The target is histidinol-phosphatase, an enzyme of histidine biosynthesis, from Bacilli. Its binding site is made mostly of loops, with a few helical residues, and the binder is a 120-residue nanobody. Every structure and binding outcome here is a prediction, with no laboratory measurement behind it.

The target sequence, which may cover only one domain: MGYYDQHMHTHFSPDSAESFENYLEETDGILVTTEHLDFHDAYNGGVDTVLDYAAYSEKIDTLNAVHDGRIRRGIEVGYTPESHTQIESYLEGKAFDVILLSVHQNGLYDYLQPIIDEMDPKAVMKEYFELCTEAVRQVDGANVFAHFDYGIRRLPVTADDLREFEPELKELLKEILAKEMALELNTRSMYEYKNADLYRYMIGLYLEMGGTRFSLGSDAHSIKKYRYHFNDAIALLREFGVTGLTQFKDRIAYTEPI

The starting nanobody: EVQLAESGGGLVEPGGSLRLSCAASGRTISNYYMGWGRQAPGKQRELVATINVGGYSSYVDSVKGRFTISRDNAKNTVYLQMNSLKPEDTAVYYCNAKEADDGDFISGSWGQGTQVTVSS

Predicted complex (target, then binder):
Amino acid sequence: MGYYDQHMHTHFSPDSAESFENYLEETDGILVTTEHLDFHDAYNGGVDTVLDYAAYSEKIDTLNAVHDGRIRRGIEVGYTPESHTQIESYLEGKAFDVILLSVHQNGLYDYLQPIIDEMDPKAVMKEYFELCTEAVRQVDGANVFAHFDYGIRRLPVTADDLREFEPELKELLKEILAKEMALELNTRSMYEYKNADLYRYMIGLYLEMGGTRFSLGSDAHSIKKYRYHFNDAIALLREFGVTGLTQFKDRIAYTEPI
Amino acid sequence: EVQLAESGGGLVEPGGSLRLSCAASGRTISNYYMGWGRQAPGKQRELVATINVGGYSSYVDSVKGRFTISRDNAKNTVYLQMNSLKPEDTAVYYCNAKEADDGDFISGSWGQGTQVTVSS
Repeated sequence: MGYYDQHMHTHFSPDSAESFENYLEETDGILVTTEHLDFHDAYNGGVDTVLDYAAYSEKIDTLNAVHDGRIRRGIEVGYTPESHTQIESYLEGKAFDVILLSVHQNGLYDYLQPIIDEMDPKAVMKEYFELCTEAVRQVDGANVFAHFDYGIRRLPVTADDLREFEPELKELLKEILAKEMALELNTRSMYEYKNADLYRYMIGLYLEMGGTRFSLGSDAHSIKKYRYHFNDAIALLREFGVTGLTQFKDRIAYTEPI
Repeated sequence: EVQLAESGGGLVEPGGSLRLSCAASGRTISNYYMGWGRQAPGKQRELVATINVGGYSSYVDSVKGRFTISRDNAKNTVYLQMNSLKPEDTAVYYCNAKEADDGDFISGSWGQGTQVTVSS
């Protein structure tokens, strides 16, 4: 039962066509999906992206009856200040094994939209990291801070540029530590968006501040990206002397050796 | 490439109902995130309803409770049931299709549109 992918999507998310059944063919181990929750989703013109929890849970219960209970429930919560109350109301009374916290948008645009290319990169970075810190402060009960670099994926940011924002990153990491969250290594960000050097910097900073909890996720939306570049991400963690990944069941952390 | 053809628009009195259809061709929509947008005179096009691959629908606040999006993958068709229509719903309505694979923000395809006019 080793470590498993803690960030992936099925057709219960609007941007994936993938099924549980296809992922189940890829592994006999633990399978968790982390479906989108993005109120007033700017990428989709302001319509709400809401996980149908009843249908999601029923599907998992049905599959678990024949797969020895190895499927876990997850959600990827997209934070905006305007949706904070809606997020709290949504999560109330719902069982999840892992809750990811993300910042995808600022309420006007999603950070992956082409309009970002027309903006001042340093202004975007400042806004994004401030929103990330706010998200961690405001949302209780999240387990993993997802893809810290989402808001800069379109920007030509180097590790030197990121160092300029070290005070902002330290403030974010301070809040992550205070909430006992894991920091995600997102292999899509690292190897598709070519941000592995940014993650090297962030890992170093997180460890320097006393961080110990790392999560590993591919952000897969199909089986093509299931465990995408996991060997490379683990090798990077081992360069820092990290010997385990933090995984979650019933929102309780445990460590798997790597 | 997916092609989209809308139908079912027309003139309707306030409080009335219309059902729009979007027939897709060239590709099957089973792997597509589908939607309806509208463009009122002098305004930018806005999405009003979406339906993902799994059949889960979302709406903007202005149409919640009045509009229902649905899909029939066997007929390669998406529908918009519009109830309790208001004059501000007057617009050209366009079907939208985005490929829902690998989480990429792929440019959507839009149809030619169908006019909906709500007036007494």

Residues are numbered sequentially along each chain, not by an antibody scheme. Each design is compared with the baseline, the best design up to that point.

What does Asp102Asn do in the nanobody's CDR3? It is computed to be unfavorable. Asp102 hydrogen-bonds to the target's Ser222 and, through its backbone, to Arg188, while the asparagine design cannot be placed reliably on the target. Asparagine keeps the shape but drops the charge, which probably matters near the target's Arg188 and Lys225.

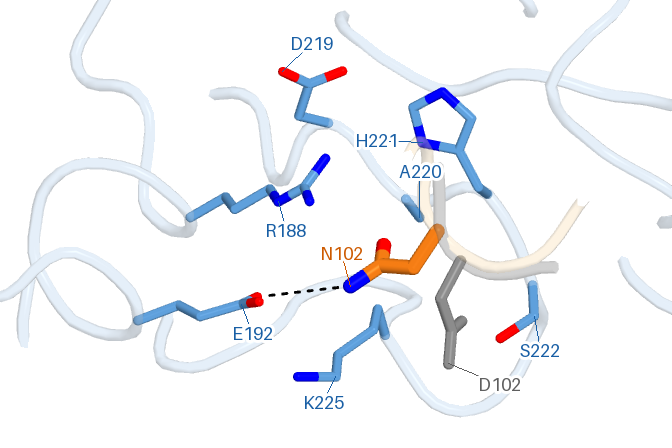
Asp102Asn near the target's Arg188, Ser222 and Lys225, with the old side chain in gray, the new one in orange and target residues in blue. The close-ups each come from a single predicted structure, whose polar contacts are dashed; some don't hold up in repeat predictions, and the text doesn't count them.

How does Asp102Leu fare? It is a poorer predicted binder. Its binding position is uncertain, but leucine's side chain can neither replace the hydrogen bond to the target's Ser222 nor complement the nearby positive charges.

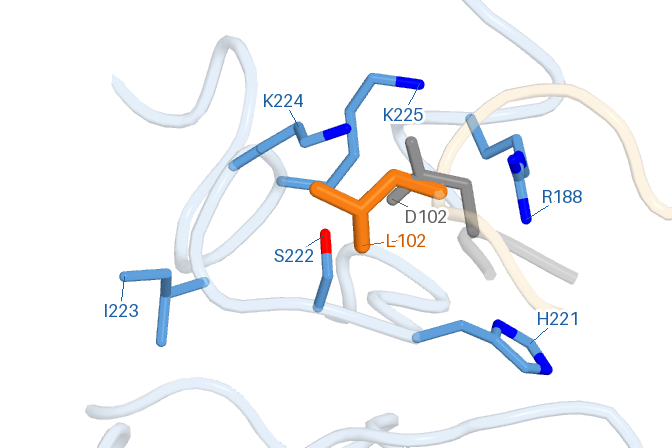
Asp102Leu laid onto the baseline's pose, near the target's Arg188, Ser222 and Lys224.

What about removing the side chain with Asp102Gly? This is computed to be unfavorable, again without a dependable binding geometry. Glycine could in principle keep the backbone bond to the target's Arg188, so the three replacements together suggest that the carboxylate itself matters. Asp102 stays.

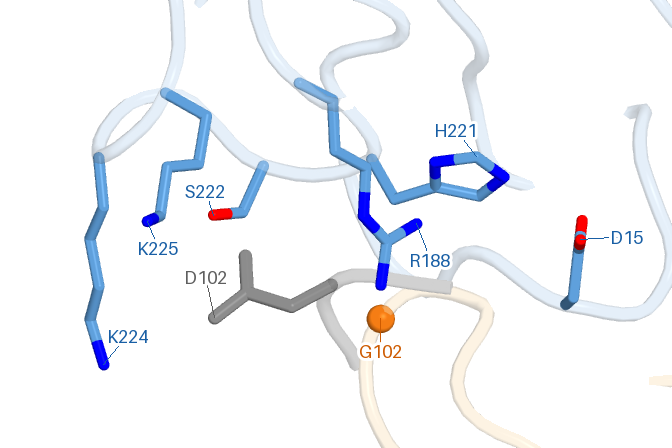
Asp102Gly with the target's Arg188, His221 and Ser222.

What happens in CDR2 with Tyr56Leu? Predicted binding gets poorer. Tyr56 lies against the target's Phe12, Asp52 and Ala55. Leucine is hydrophobic but shorter and may fit that surface less well, though the model is too uncertain to show its contacts.

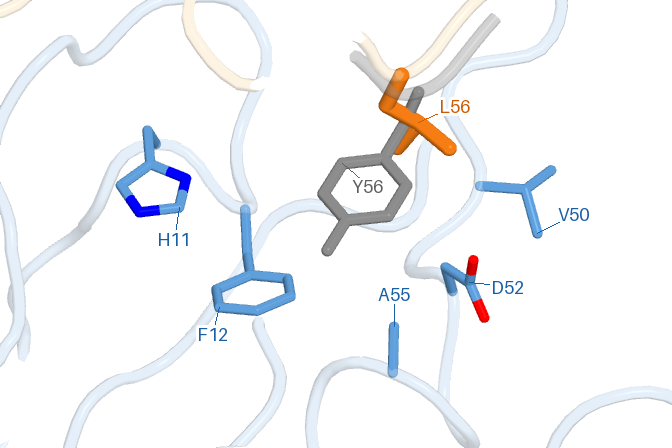
Tyr56Leu with the target's Phe12, Asp52 and Ala55.

How does Ala100Ile change things in CDR3? It gives a better predicted binder and becomes the baseline. Alanine touches the target's Ser16, whereas isoleucine rests against Asp15, and its extra bulk plausibly covers more of this loop. The gain comes even though the binder's Val53 loses contact with the target's His11 and its Asp102 approaches the like-charged Glu192.

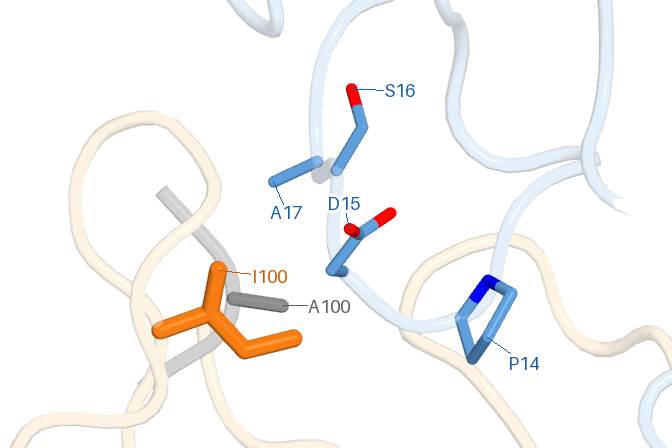
Ala100Ile beside the target's Asp15 and Ser16.

What does a positive charge do in Tyr56Lys? It is computed to be strongly unfavorable. In this baseline, tyrosine contacts the target's His11, Phe12 and Ala55, while the lysine design has no trustworthy placement. A flexible, charged side chain is probably a poor match for this largely nonpolar patch.

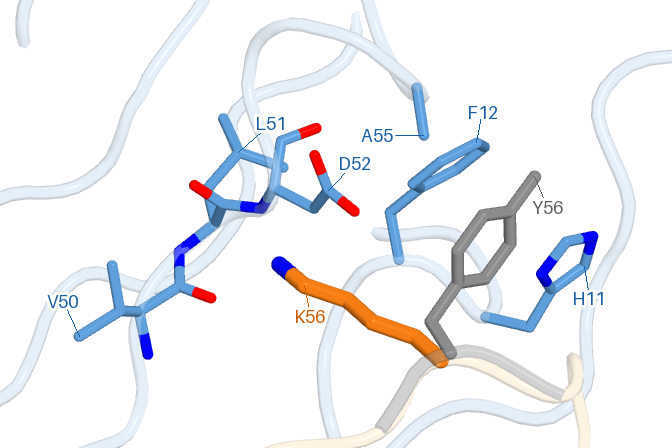
Tyr56Lys laid onto the baseline's pose, near the target's His11, Phe12 and Ala55.

And Tyr56Ile? Predicted binding is about unchanged, so tyrosine stays. Isoleucine keeps the contact with the target's Phe12 while giving up His11 and Ala55, which suggests that a ring is not essential. The contacts do not explain why it is tolerated when leucine, tried on an earlier baseline, is not.

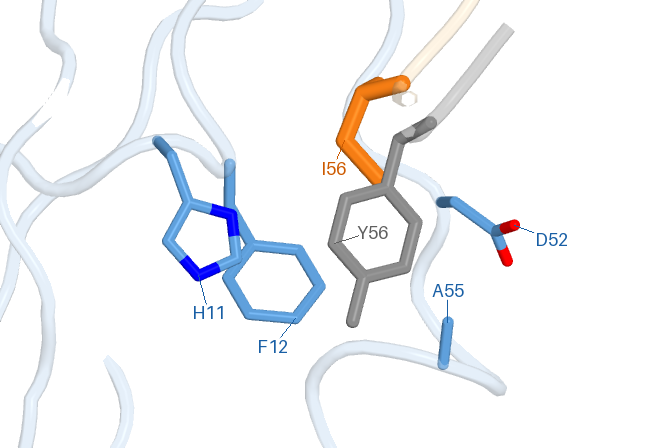
Tyr56Ile with the target's His11, Phe12 and Ala55.

What comes of Asn52Thr in CDR2? It is a far better predicted binder and is carried forward. Both residues hydrogen-bond to the backbone of the target's His11, but threonine also leans against Pro14. Its hydroxyl and methyl groups seem to suit a spot where polar backbone adjoins a nonpolar ring. The binder's Ile100 also picks up the target's Ser16, and its Phe105 picks up Pro14.

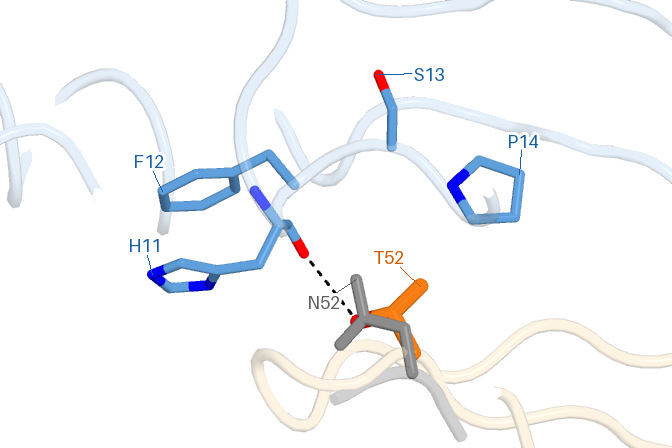
Asn52Thr with the target's His11 and Pro14.

Further along CDR2, what does Ser58Asn do? The mutation is computed to be favorable and joins the baseline. Serine hydrogen-bonds to the backbone of the target's Asp48. The longer asparagine bonds to the backbone of Val50 instead and lies along Asp48, Thr49 and Val50, a broader fit that may explain the gain. The binder's Gly54 also forms a backbone-to-backbone hydrogen bond with the target's His11, although Thr52 loses its contact with Pro14.

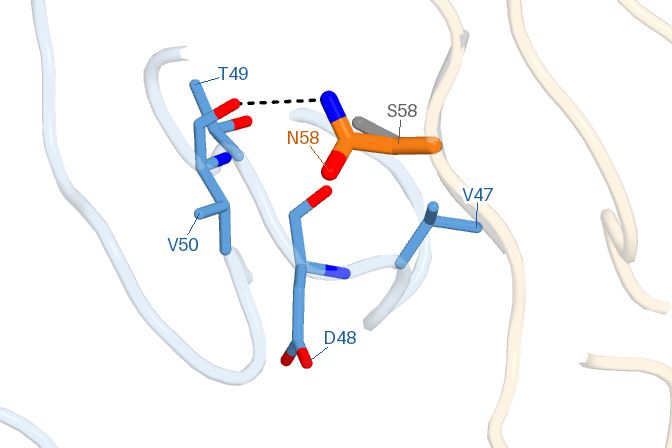
Ser58Asn along the target's Asp48, Thr49 and Val50.

How does Tyr33His fare in CDR1? It is a poorer predicted binder. Tyrosine touches the target's Pro14 and Asn44 and hydrogen-bonds to the latter. Histidine keeps that bond and the Pro14 contact, and adds a bond to Pro14's backbone, but no longer nestles against Asn44. The binder's Gly54 also loses its bond to His11. The smaller ring probably fills the space less well.

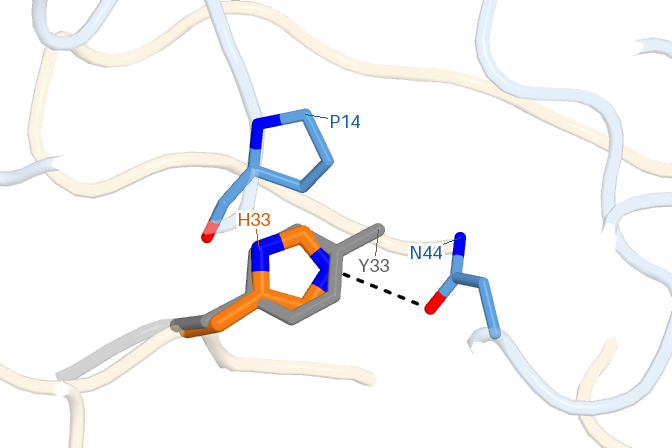
Tyr33His with the target's Pro14 and Asn44.

What does a larger ring do in Tyr59Trp? It is computed to be roughly neutral and is not kept. This CDR2 tyrosine only grazes the target's Val47, and tryptophan merely brushes Val47 and Asp48, so the added bulk apparently finds little to hold.

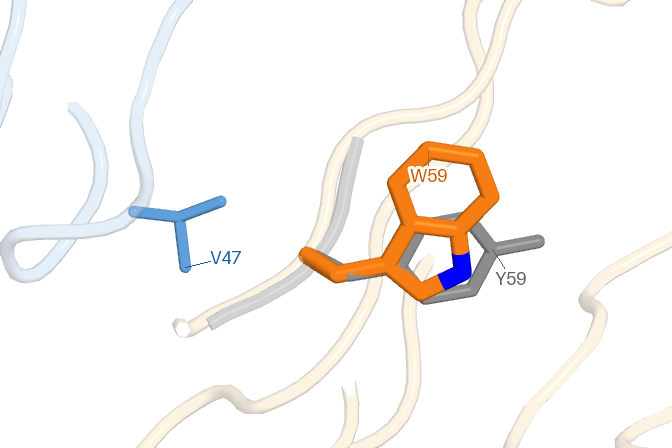
Tyr59Trp near the target's Val47.

What about trimming CDR2 with Val53Ala? The result is a better predicted binder, and it becomes the baseline. Valine by now touches both His11 and Ala17 on the target, and alanine keeps only Ala17. Meanwhile, the binder's Thr52 gains contact with Ser13, and its Asp102 is no longer close to Glu192. A smaller side chain may let the loop settle more comfortably.

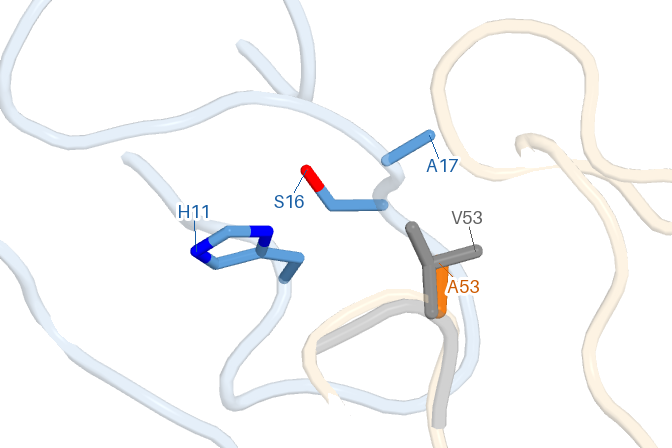
Val53Ala with the target's His11 and Ala17.

What is the effect of Ser30Arg in CDR1? Predicted binding stays about level, and serine is retained. Serine only skims the target's Ala17, and arginine finds no lasting partner. The binder's Asn31 gains contact with Ala17 while its Asp101 loses a salt bridge to Lys224, changes that may offset each other.

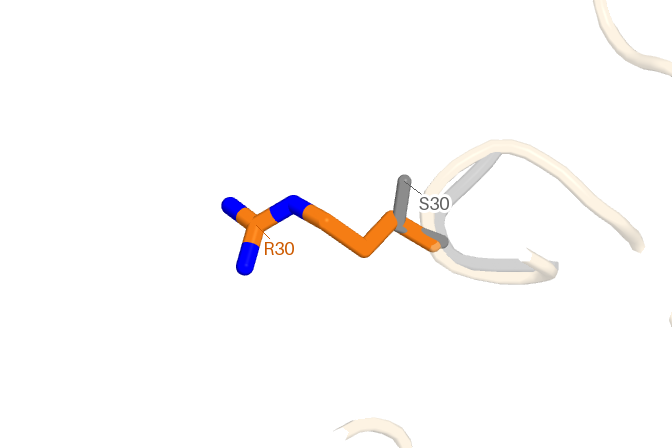
Ser30Arg, with no target residue close enough to be drawn.

What does one added methyl group do in Gly54Ala? It is computed to be highly unfavorable. Alanine touches the target's His11 but loses glycine's backbone hydrogen bond to it. The binder's Thr52 also loses its bond to His11 and shifts from Ser13 to Pro14, while Asn58 no longer lies against Val50. This part of CDR2 probably needs glycine's small size or backbone freedom.

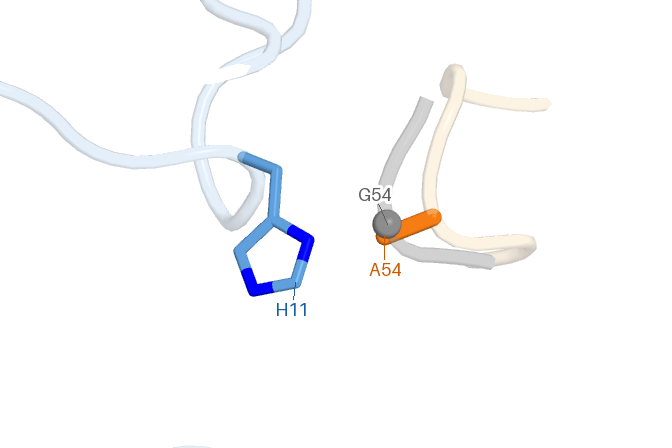
Gly54Ala beside the target's His11.

Back in CDR1, how does Tyr33Asn do? It is a much poorer predicted binder. Asparagine hydrogen-bonds to the backbone of the target's Pro14 but gives up the ring's snug fit and the bond to Asn44. The binder's Thr52 loses His11 and Ser13, Ala53 loses Ala17, and Phe105 picks up Leu112 and Gln113, suggesting a shifted interface. As with histidine, a new backbone bond does not appear to compensate for lost bulk.

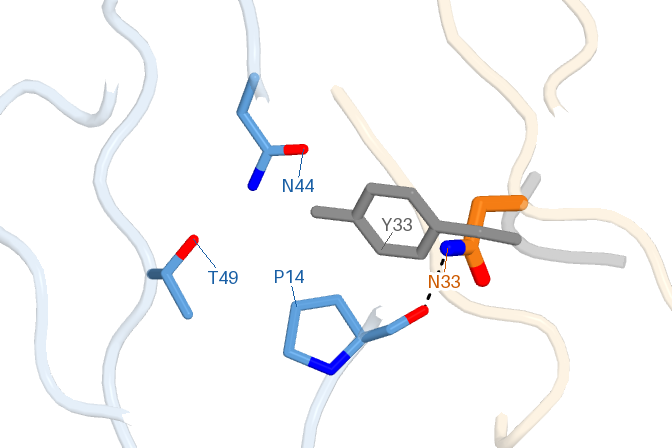
Tyr33Asn with the target's Pro14, Asn44 and Thr49.

What happens with Ala53Gln? The mutation is computed to be strongly unfavorable. Glutamine trades alanine's contact with the target's Ala17 for a hydrogen bond to Pro14's backbone. The binder's Gly54 loses its bond to His11, Thr52 loses Ser13, and Ile100 loses Ser16. With alanine ahead of both valine and glutamine, space here seems tight.

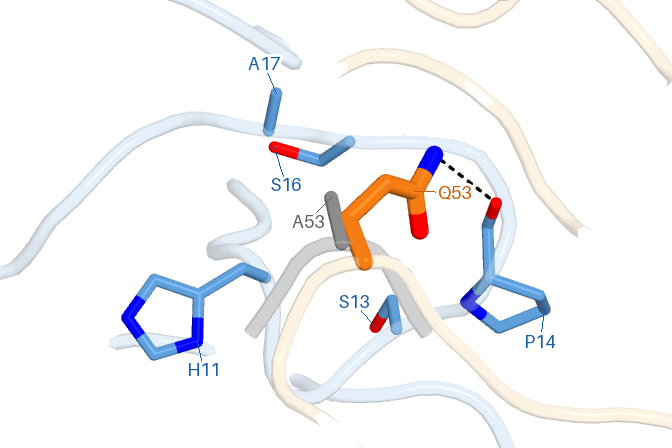
Ala53Gln with the target's His11, Pro14 and Ala17.

How does swapping isomers in Ile100Leu turn out? It gives a poorer predicted binder. Both side chains contact the target's Asp15 and Ser16, so the local contacts do not explain the difference. Nearby, the binder's Asp102 loses a hydrogen bond to the backbone of His221 and approaches Glu192, hinting that isoleucine's branching positions CDR3 better.

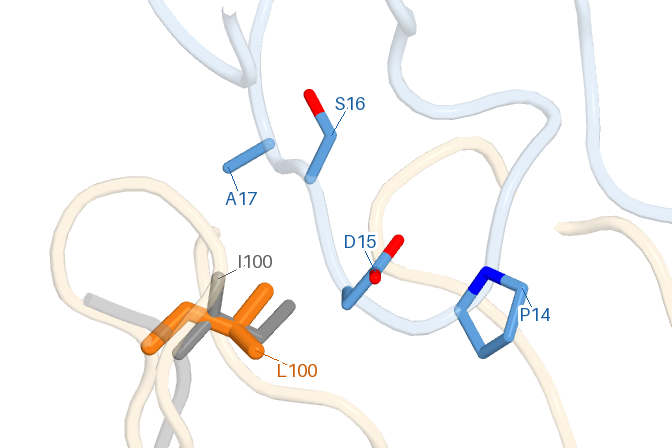
Ile100Leu beside the target's Asp15 and Ser16.

The best design overall is Asn52Thr/Val53Ala/Ser58Asn/Ala100Ile, a far better predicted binder than the starting nanobody, with a confidently modelled interface.

Its sequence: EVQLAESGGGLVEPGGSLRLSCAASGRTISNYYMGWGRQAPGKQRELVATITAGGYSNYVDSVKGRFTISRDNAKNTVYLQMNSLKPEDTAVYYCNAKEIDDGDFISGSWGQGTQVTVSS

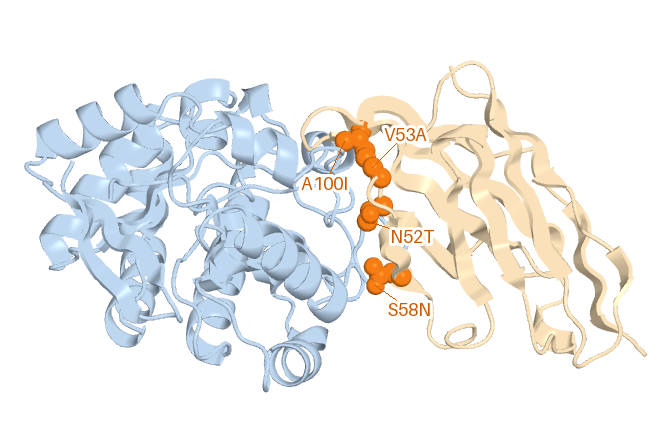
The final complex, with the target in pale blue, the binder in pale orange and the side chains that differ from the start as orange spheres.

So what does this target want from a binder? The predictions favor a close fit to its loop from His11 to Ala17. In CDR2, that means threonine at 52 and glycine at 54 to hydrogen-bond with the backbone of the target's His11, and a small alanine between them facing Ala17. Position 56 suits tyrosine or isoleucine against the target's Phe12, and asparagine at 58 reaches the backbone of Val50. In CDR1, tyrosine at 33 spans the target's Pro14 and Asn44.

In CDR3, the predictions favor isoleucine at 100 against the target's Asp15 and Ser16, and aspartate at 102, which in the final model hydrogen-bonds to Arg188, His221 and Ser222 and forms a salt bridge with Lys225. The binder's Asp101 pairs with Lys224 and its Gly103 bonds to Asp15's backbone, though neither is tested by mutation.

The changes to avoid, by these predictions, are removing the charge at 102, adding bulk at 53 or 54, shrinking the ring at 33, and placing lysine or leucine at 56 or leucine at 100. Larger side chains at the peripheral positions 30 and 59 bring no computed gain, and a new hydrogen bond is not expected to help when it disturbs the surrounding fit.